Side-chain swaps in a minibinder against glutamyl-tRNA amidotransferase

We start with a 63-residue minibinder that lays two helices against a mostly helical face of glutamyl-tRNA amidotransferase from the Microgenomates group. All structures and binding outcomes here are computed by a model, and none is measured.

Here is the target, which may be one domain of the protein: MDFKAQLMDQMKQAMKARDSVRVGTLRYLLSELKNAEIDQGELTPEAVTKVITKQVKQMKDALKDFVAAGRDEIVAEESQKIAILEEFLPDQMSDEDLEVLVSEVVSGTDERNMGKLIGMVMSKVSGQADGGRVSAAVKKALS

And here is the starting design: WSEETRPRARRFRPFLRRLVFENVQAAADEAGDDDDREERVREYYKAALAEGHRIFAEIVRAN

Here is the predicted structure of the unmutated complex.
Amino acid sequence: MDFKAQLMDQMKQAMKARDSVRVGTLRYLLSELKNAEIDQGELTPEAVTKVITKQVKQMKDALKDFVAAGRDEIVAEESQKIAILEEFLPDQMSDEDLEVLVSEVVSGTDERNMGKLIGMVMSKVSGQADGGRVSAAVKKALS
Amino acid sequence: WSEETRPRARRFRPFLRRLVFENVQAAADEAGDDDDREERVREYYKAALAEGHRIFAEIVRAN
């Protein structure tokens, strides 16, 4: 199934429901996917997940600045948009499962380079944990 | 933006891009095929940029 077609249908349904936050969120995501297609051609499901994950990370990174500025209404709206985007991501791996996976990877190799270890773990999580969680878990496992 | 605010500007730029995009799209939807569509979209674009700059100034002052 073409993910863009599914996304456009969900946008249409959100318009009927007058869910303006969801419409705006999905419309921007569609724009970002089209931009990625200019560079890569038709996106695989994995590439779509990567685009969504990157957008979520950027939004989460910016939240701290909005909190510090006391802009609670922006924090609330951005948090709502993040949740909408996360609906399209695989179910996230628990902290416990991530720690187990990282431990297995680290114990299965004598590699100690953070970047290489993170890459090895990232290939195994299949989108169920973002790079920040993986990086923190690897760092913790090597401490 | 300046060197001392560069990390905050880097985090803020994606938000600004989305803010402008959403306002421009909303303005385009509202204007439909009106003769003044281009002008209305341009005014929303300018307003969105001004709003974004005000928000960034608040971030800079808070941090």

Along the binder's first helix, R11, R18, E22 and D29 form salt bridges with target D65, E78, K81 and R27, respectively. Binder F12 and F15 meet target F66, while binder F21 lies by target Y28. The second helix brings I55 and I59 to that same F66 and pairs E58 with target R71. We compare each variant with the best design so far, the incumbent.

1. Within the binder, the R11->L/E22->M/A62->D change sharply decreases predicted affinity. The model cannot place this variant reliably, so we have only the old contacts to go on. Leucine and methionine cannot form the salt bridges to target D65 and K81, and aspartate puts a charge where alanine meets target A69. Any of these could hurt.

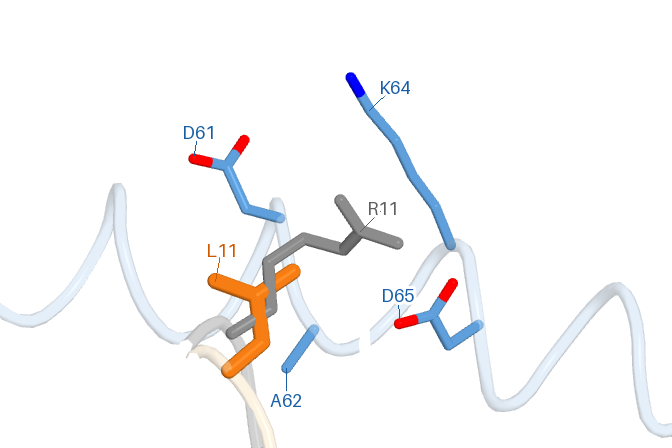
R11->L near target D61 and D65, with the old side chain gray, the new one orange and target residues blue. The close-ups each come from a single predicted structure, whose polar contacts are dashed; the discussion ignores those that don't recur across predictions.

2. F15->L/R17->K/Q25->R: a far worse binder in the prediction. No dependable arrangement emerges. Binder F15 rests against target F66, I74 and E78, and leucine may cover them less well. Arginine at 25 could also repel its target neighbour, R27, whereas binder R17 only grazes target Y28.

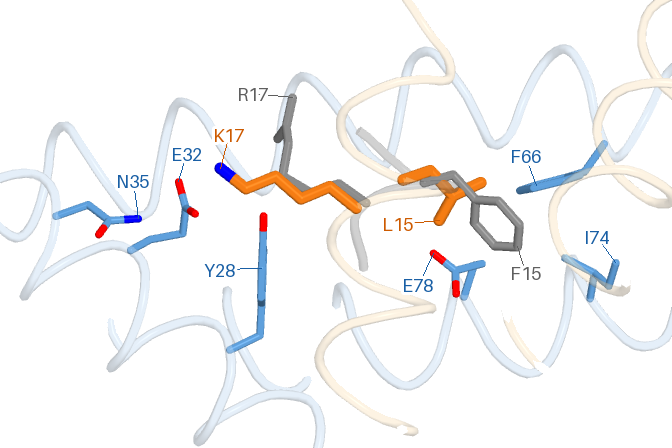
F15->L and R17->K with target Y28, F66, I74 and E78.

3. For R11->F/F21->L/I55->M, the direction of predicted binding is steeply downward. The placement is uncertain, but we can see what is given up: the charge that pairs with target D65, the ring against target R27, Y28 and S31, and the branched side chain against target F66 and I74.

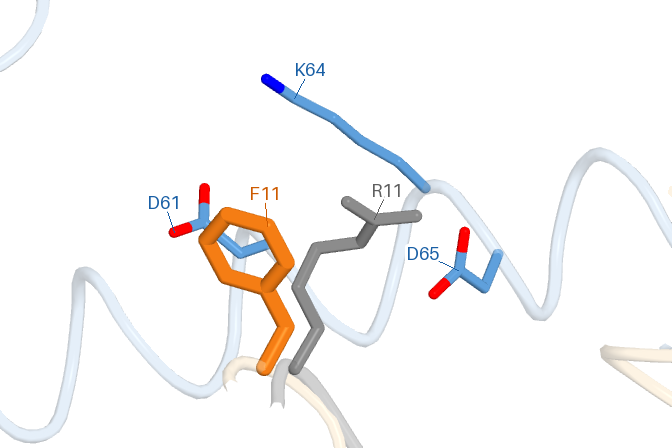
R11->F beside target D61, K64 and D65.

4. The W1->M/F15->Y/Q25->M/E58->D change increases the binder's predicted affinity, and all four swaps enter the new incumbent. The partners stay the same: binder Y15 meets target F66, I74 and E78, M25 meets target R27, and D58 pairs with target R71. Position 1 has no lasting contact. Tyrosine keeps the ring and aspartate keeps the charge, which may be why they are tolerated, but the contacts do not explain the gain.

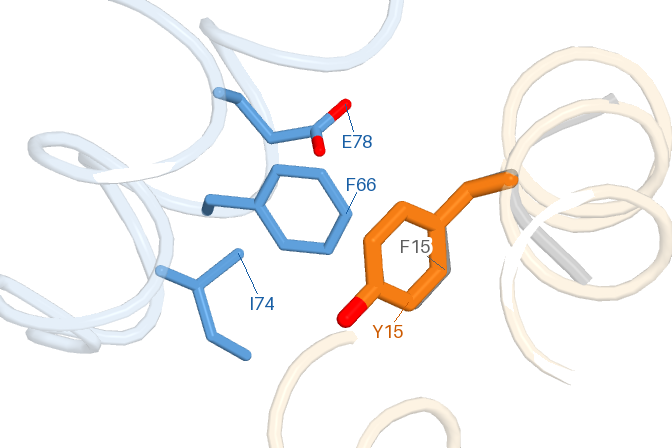
F15->Y among target F66, I74 and E78.

5. R17->F/E22->Y/E51->P: a much poorer binder, as modelled. It finds no settled position. In the incumbent, E22 touches target G24 and pairs with target K81, and tyrosine lacks the charge for that pairing. Binder positions 17 and 51 only skim the target, but proline lacks a backbone amide hydrogen and may disrupt the second helix.

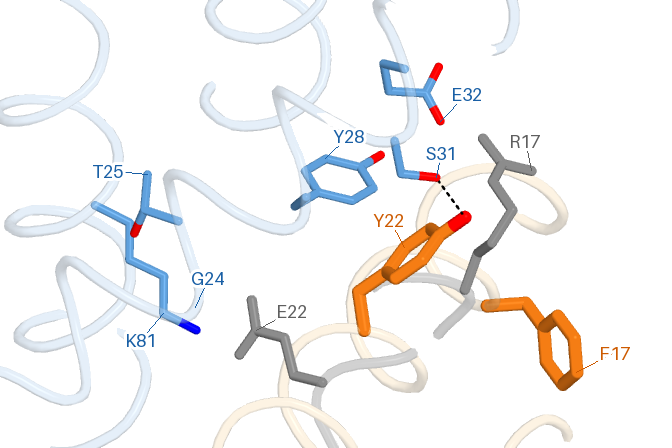
E22->Y and R17->F with target G24, Y28 and K81.

6. With R8->A/F21->H/R40->L, predicted binding moves upward, and we carry all three swaps forward. Binder H21 keeps a ring against target R27 and Y28 but lets go of target S31, and binder E22 leaves target G24. Position 8 still just brushes target D65, and position 40 has no regular partner. With no contact added, the source of the gain is unclear.

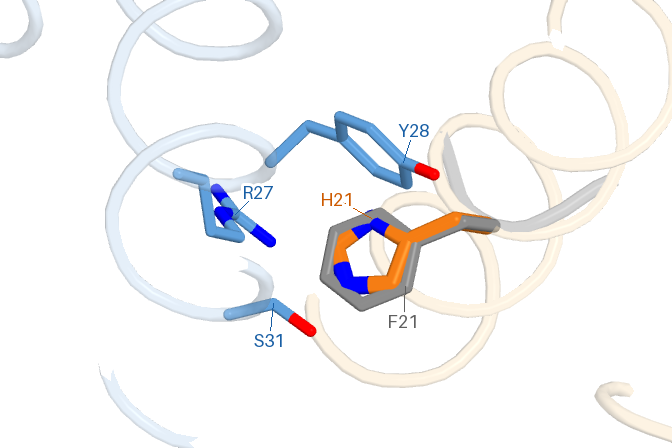
F21->H beside target R27, Y28 and S31.

7. Within the binder, A8->L/R18->D/E22->K greatly lowers computed affinity. The reversed charges do find partners: binder D18 pairs with target K81, and K22 with target E77. But the arginine's contacts with target Y28, M59 and E78 are gone. Binder P14 also leaves target Q58, and H21 leaves target R27 and Y28, although R11 gains target A62 and position 8 stays marginal. New salt bridges apparently cannot make up for the lost packing.

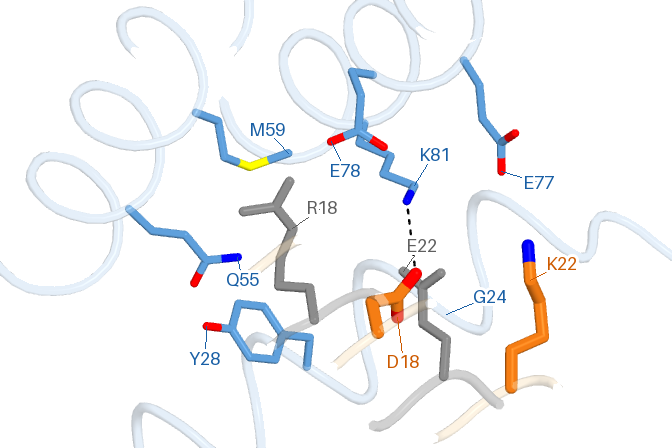
R18->D and E22->K with target Y28, M59, E77, E78 and K81.

8. E22->V/E51->D/N63->Q: a far weaker binder, by prediction. The model offers no trustworthy complex. Valine cannot form the salt bridge to target K81, a plausible cost. Binder E51 pairs with target R71 in this incumbent, and the shorter aspartate may reach it less easily. Binder N63 has no stable contact to lose.

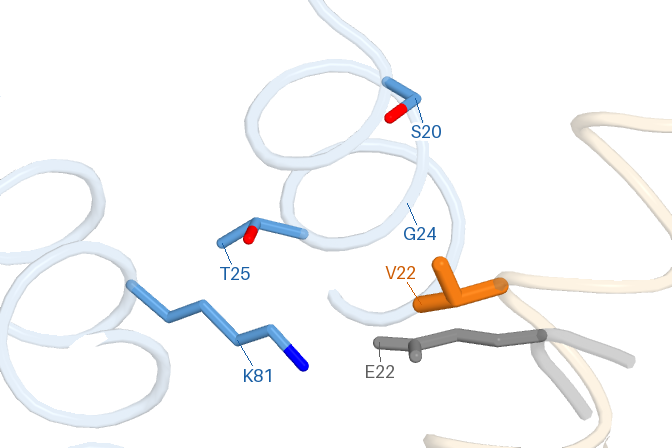
E22->V near target G24, T25 and K81.

9. For Y15->I/E22->R/I59->Y, modelled binding heads sharply downward, with no clear docking position. The binder loses its ring against target F66, I74 and E78, and offers a positive charge to the positive target K81. Tyrosine may also be too bulky where binder I59 meets target D65 and F66.

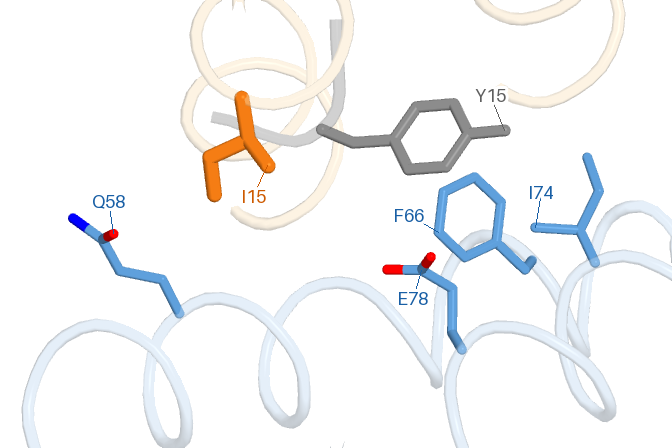
Y15->I, laid onto the earlier design's pose, with target F66, I74 and E78.

10. The R11->L/D29->W/D58->F/A62->L change greatly decreases expected affinity and leaves the placement unresolved. Hydrophobic side chains replace the partners of target D65, R27 and R71, which probably suits those charged residues poorly. Leucine also adds bulk where the binder's small A62 sits against target A68 and A69.

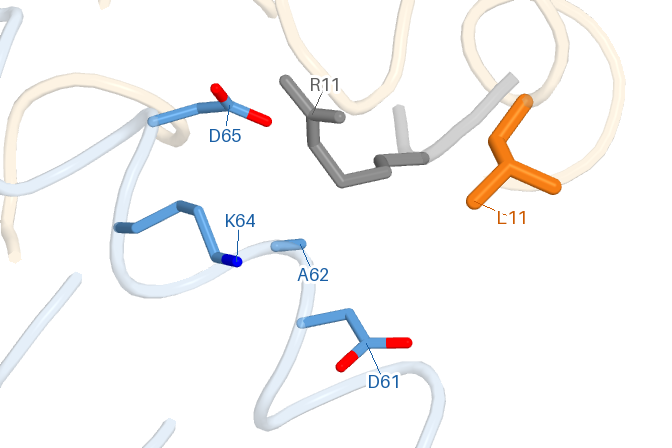
R11->L, overlaid on the earlier design's pose, near target D61 and D65.

11. I55->L/D58->A/I59->R: a much worse binder in the model. We get no reliable new contacts. The incumbent's isoleucines flank target F66, so reshaping one and charging the other may spoil that hydrophobic fit. Alanine, meanwhile, cannot replace the aspartate's pairing with target R71.

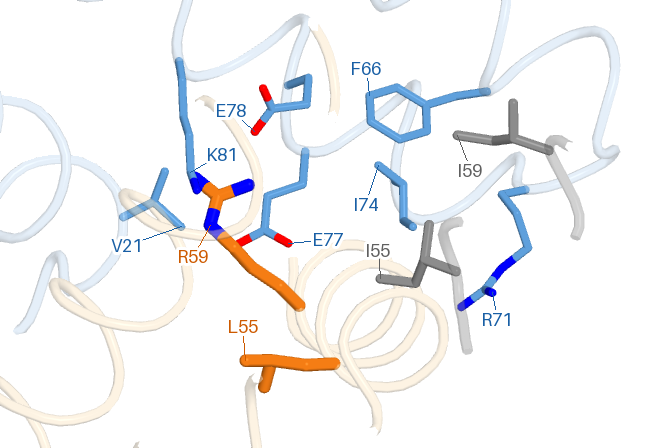
I55->L and I59->R, laid onto the earlier design's pose, with target F66, R71 and I74.

12. With A8->R/R17->M/R18->Y/M25->E, the predicted direction is far downward, and the binder's position is in doubt. Binder positions 8 and 17 are peripheral, and glutamate at 25 might even suit target R27. That makes binder R18 a reasonable suspect, since tyrosine cannot reproduce its salt bridge to target E78, though this variant does not isolate it.

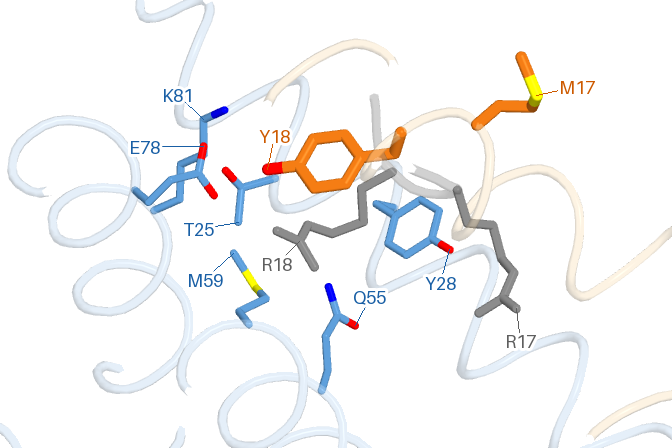
R18->Y and R17->M with target Y28, M59 and E78.

13. Within the binder, the P7->A/K46->L/N63->Q change raises predicted affinity, and this variant becomes the incumbent. None of these positions holds a steady contact before or after, so the interface gives us no explanation. Alanine favors a helix far more than proline does, so a steadier first helix is one possibility.

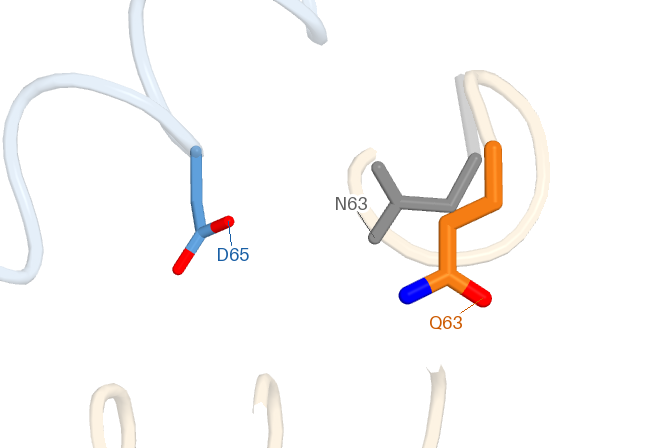
N63->Q shown with target D65.

14. A8->H/F12->W/H21->Q: a far worse binder, as computed. Binder H8 gains a hydrogen bond to target D65, but W12 loses hold of target F66, and Q21 keeps target Y28 while losing target R27. Binder P14 also leaves target Q58, and R18 comes close to the like-charged target K81. The hydrogen bond seems too little to offset a poorer overall fit.

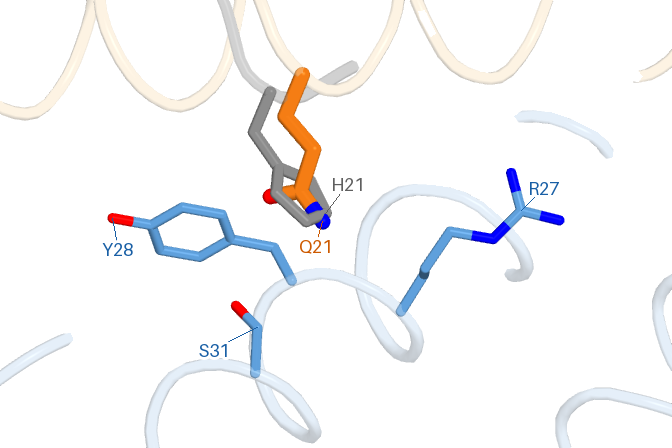
H21->Q beside target R27, Y28 and S31.

15. For A8->M/Y15->A/I55->V/I59->L, expected binding goes steeply downward, and no convincing complex appears. Binder Y15, I55 and I59 all touch target F66, and the first two also reach target I74. Shrinking those two and reshaping the third probably leaves this patch poorly covered, even though the replacements are nonpolar.

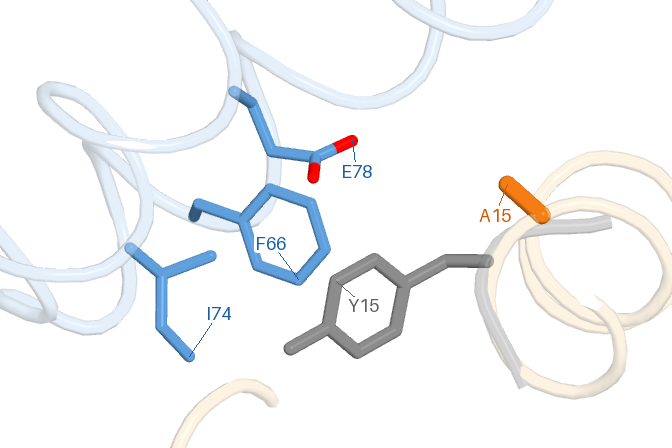
Y15->A, overlaid on the earlier design's pose, with target F66, I74 and E78.

16. The H21->L/E51->W/I59->R change strongly reduces the binder's modelled affinity, with no secure placement. It removes the ring beside target R27 and Y28 and an acidic partner of target R71. Arginine at 59 could in principle pair with target D65, but may be a poor substitute for isoleucine against target F66.

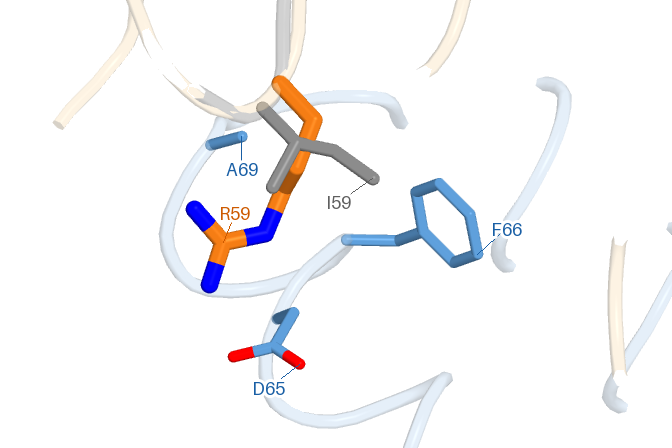
I59->R near target D65, F66 and A69.

17. Y15->M/R18->I/E22->H: a much weaker binder in the prediction. The model is unsure where it sits. Removing binder E22 might ease repulsion from target E77, but it sacrifices the pairing with target K81. The ring against target F66 and the salt bridge to target E78 go too, so the loss may be shared.

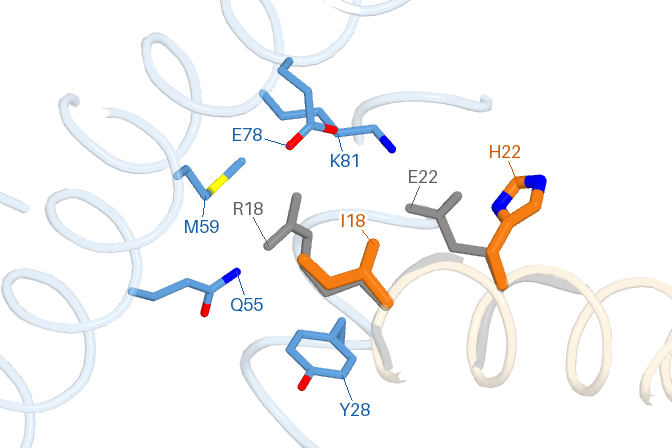
R18->I and E22->H, laid onto the earlier design's pose, with target Y28, M59, E78 and K81.

The best design overall is variant 13, which also carries the swaps from variants 4 and 6. It is predicted to bind far better than the start, and the model is confident in its interface.

Here is its sequence: MSEETRAAARRFRPYLRRLVHENVMAAADEAGDDDDREELVREYYLAALAEGHRIFADIVRAQ

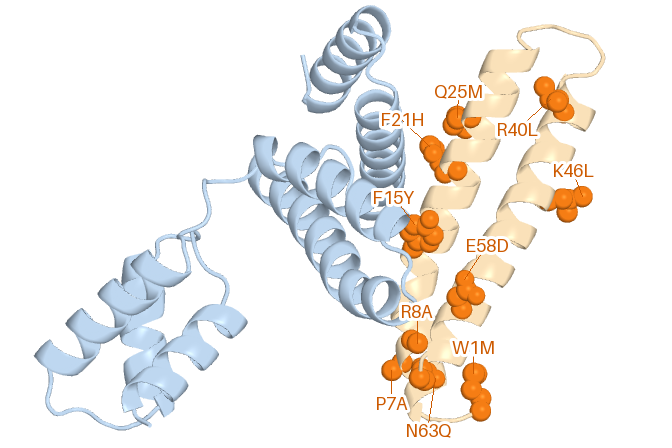
The whole final complex, with the target pale blue, the binder pale orange and side chains that differ from the start as orange spheres.

So what does this target want? The swaps come in groups, so our reading of any one position is an inference. The predictions favor close hydrophobic cover around target F66 and I74, supplied by binder F12, a tyrosine or phenylalanine at 15, and isoleucines at 55 and 59. They also favor a ring at binder position 21, histidine or phenylalanine, against target R27 and Y28. Binder P14, M25 and a small A62 complete the packing.

Around those contacts, the predictions favor matched charges: binder arginines at 11 and 18 for target D65 and E78, glutamate at 22 for target K81, aspartate at 29 for target R27, and acids at 51 and 58 for target R71. They argue against removing or reversing those charges, trading the rings for nonaromatic side chains, or reshaping the isoleucines. The predicted gains come from variants that keep this chemistry while making modest swaps at the interface or changing residues outside it.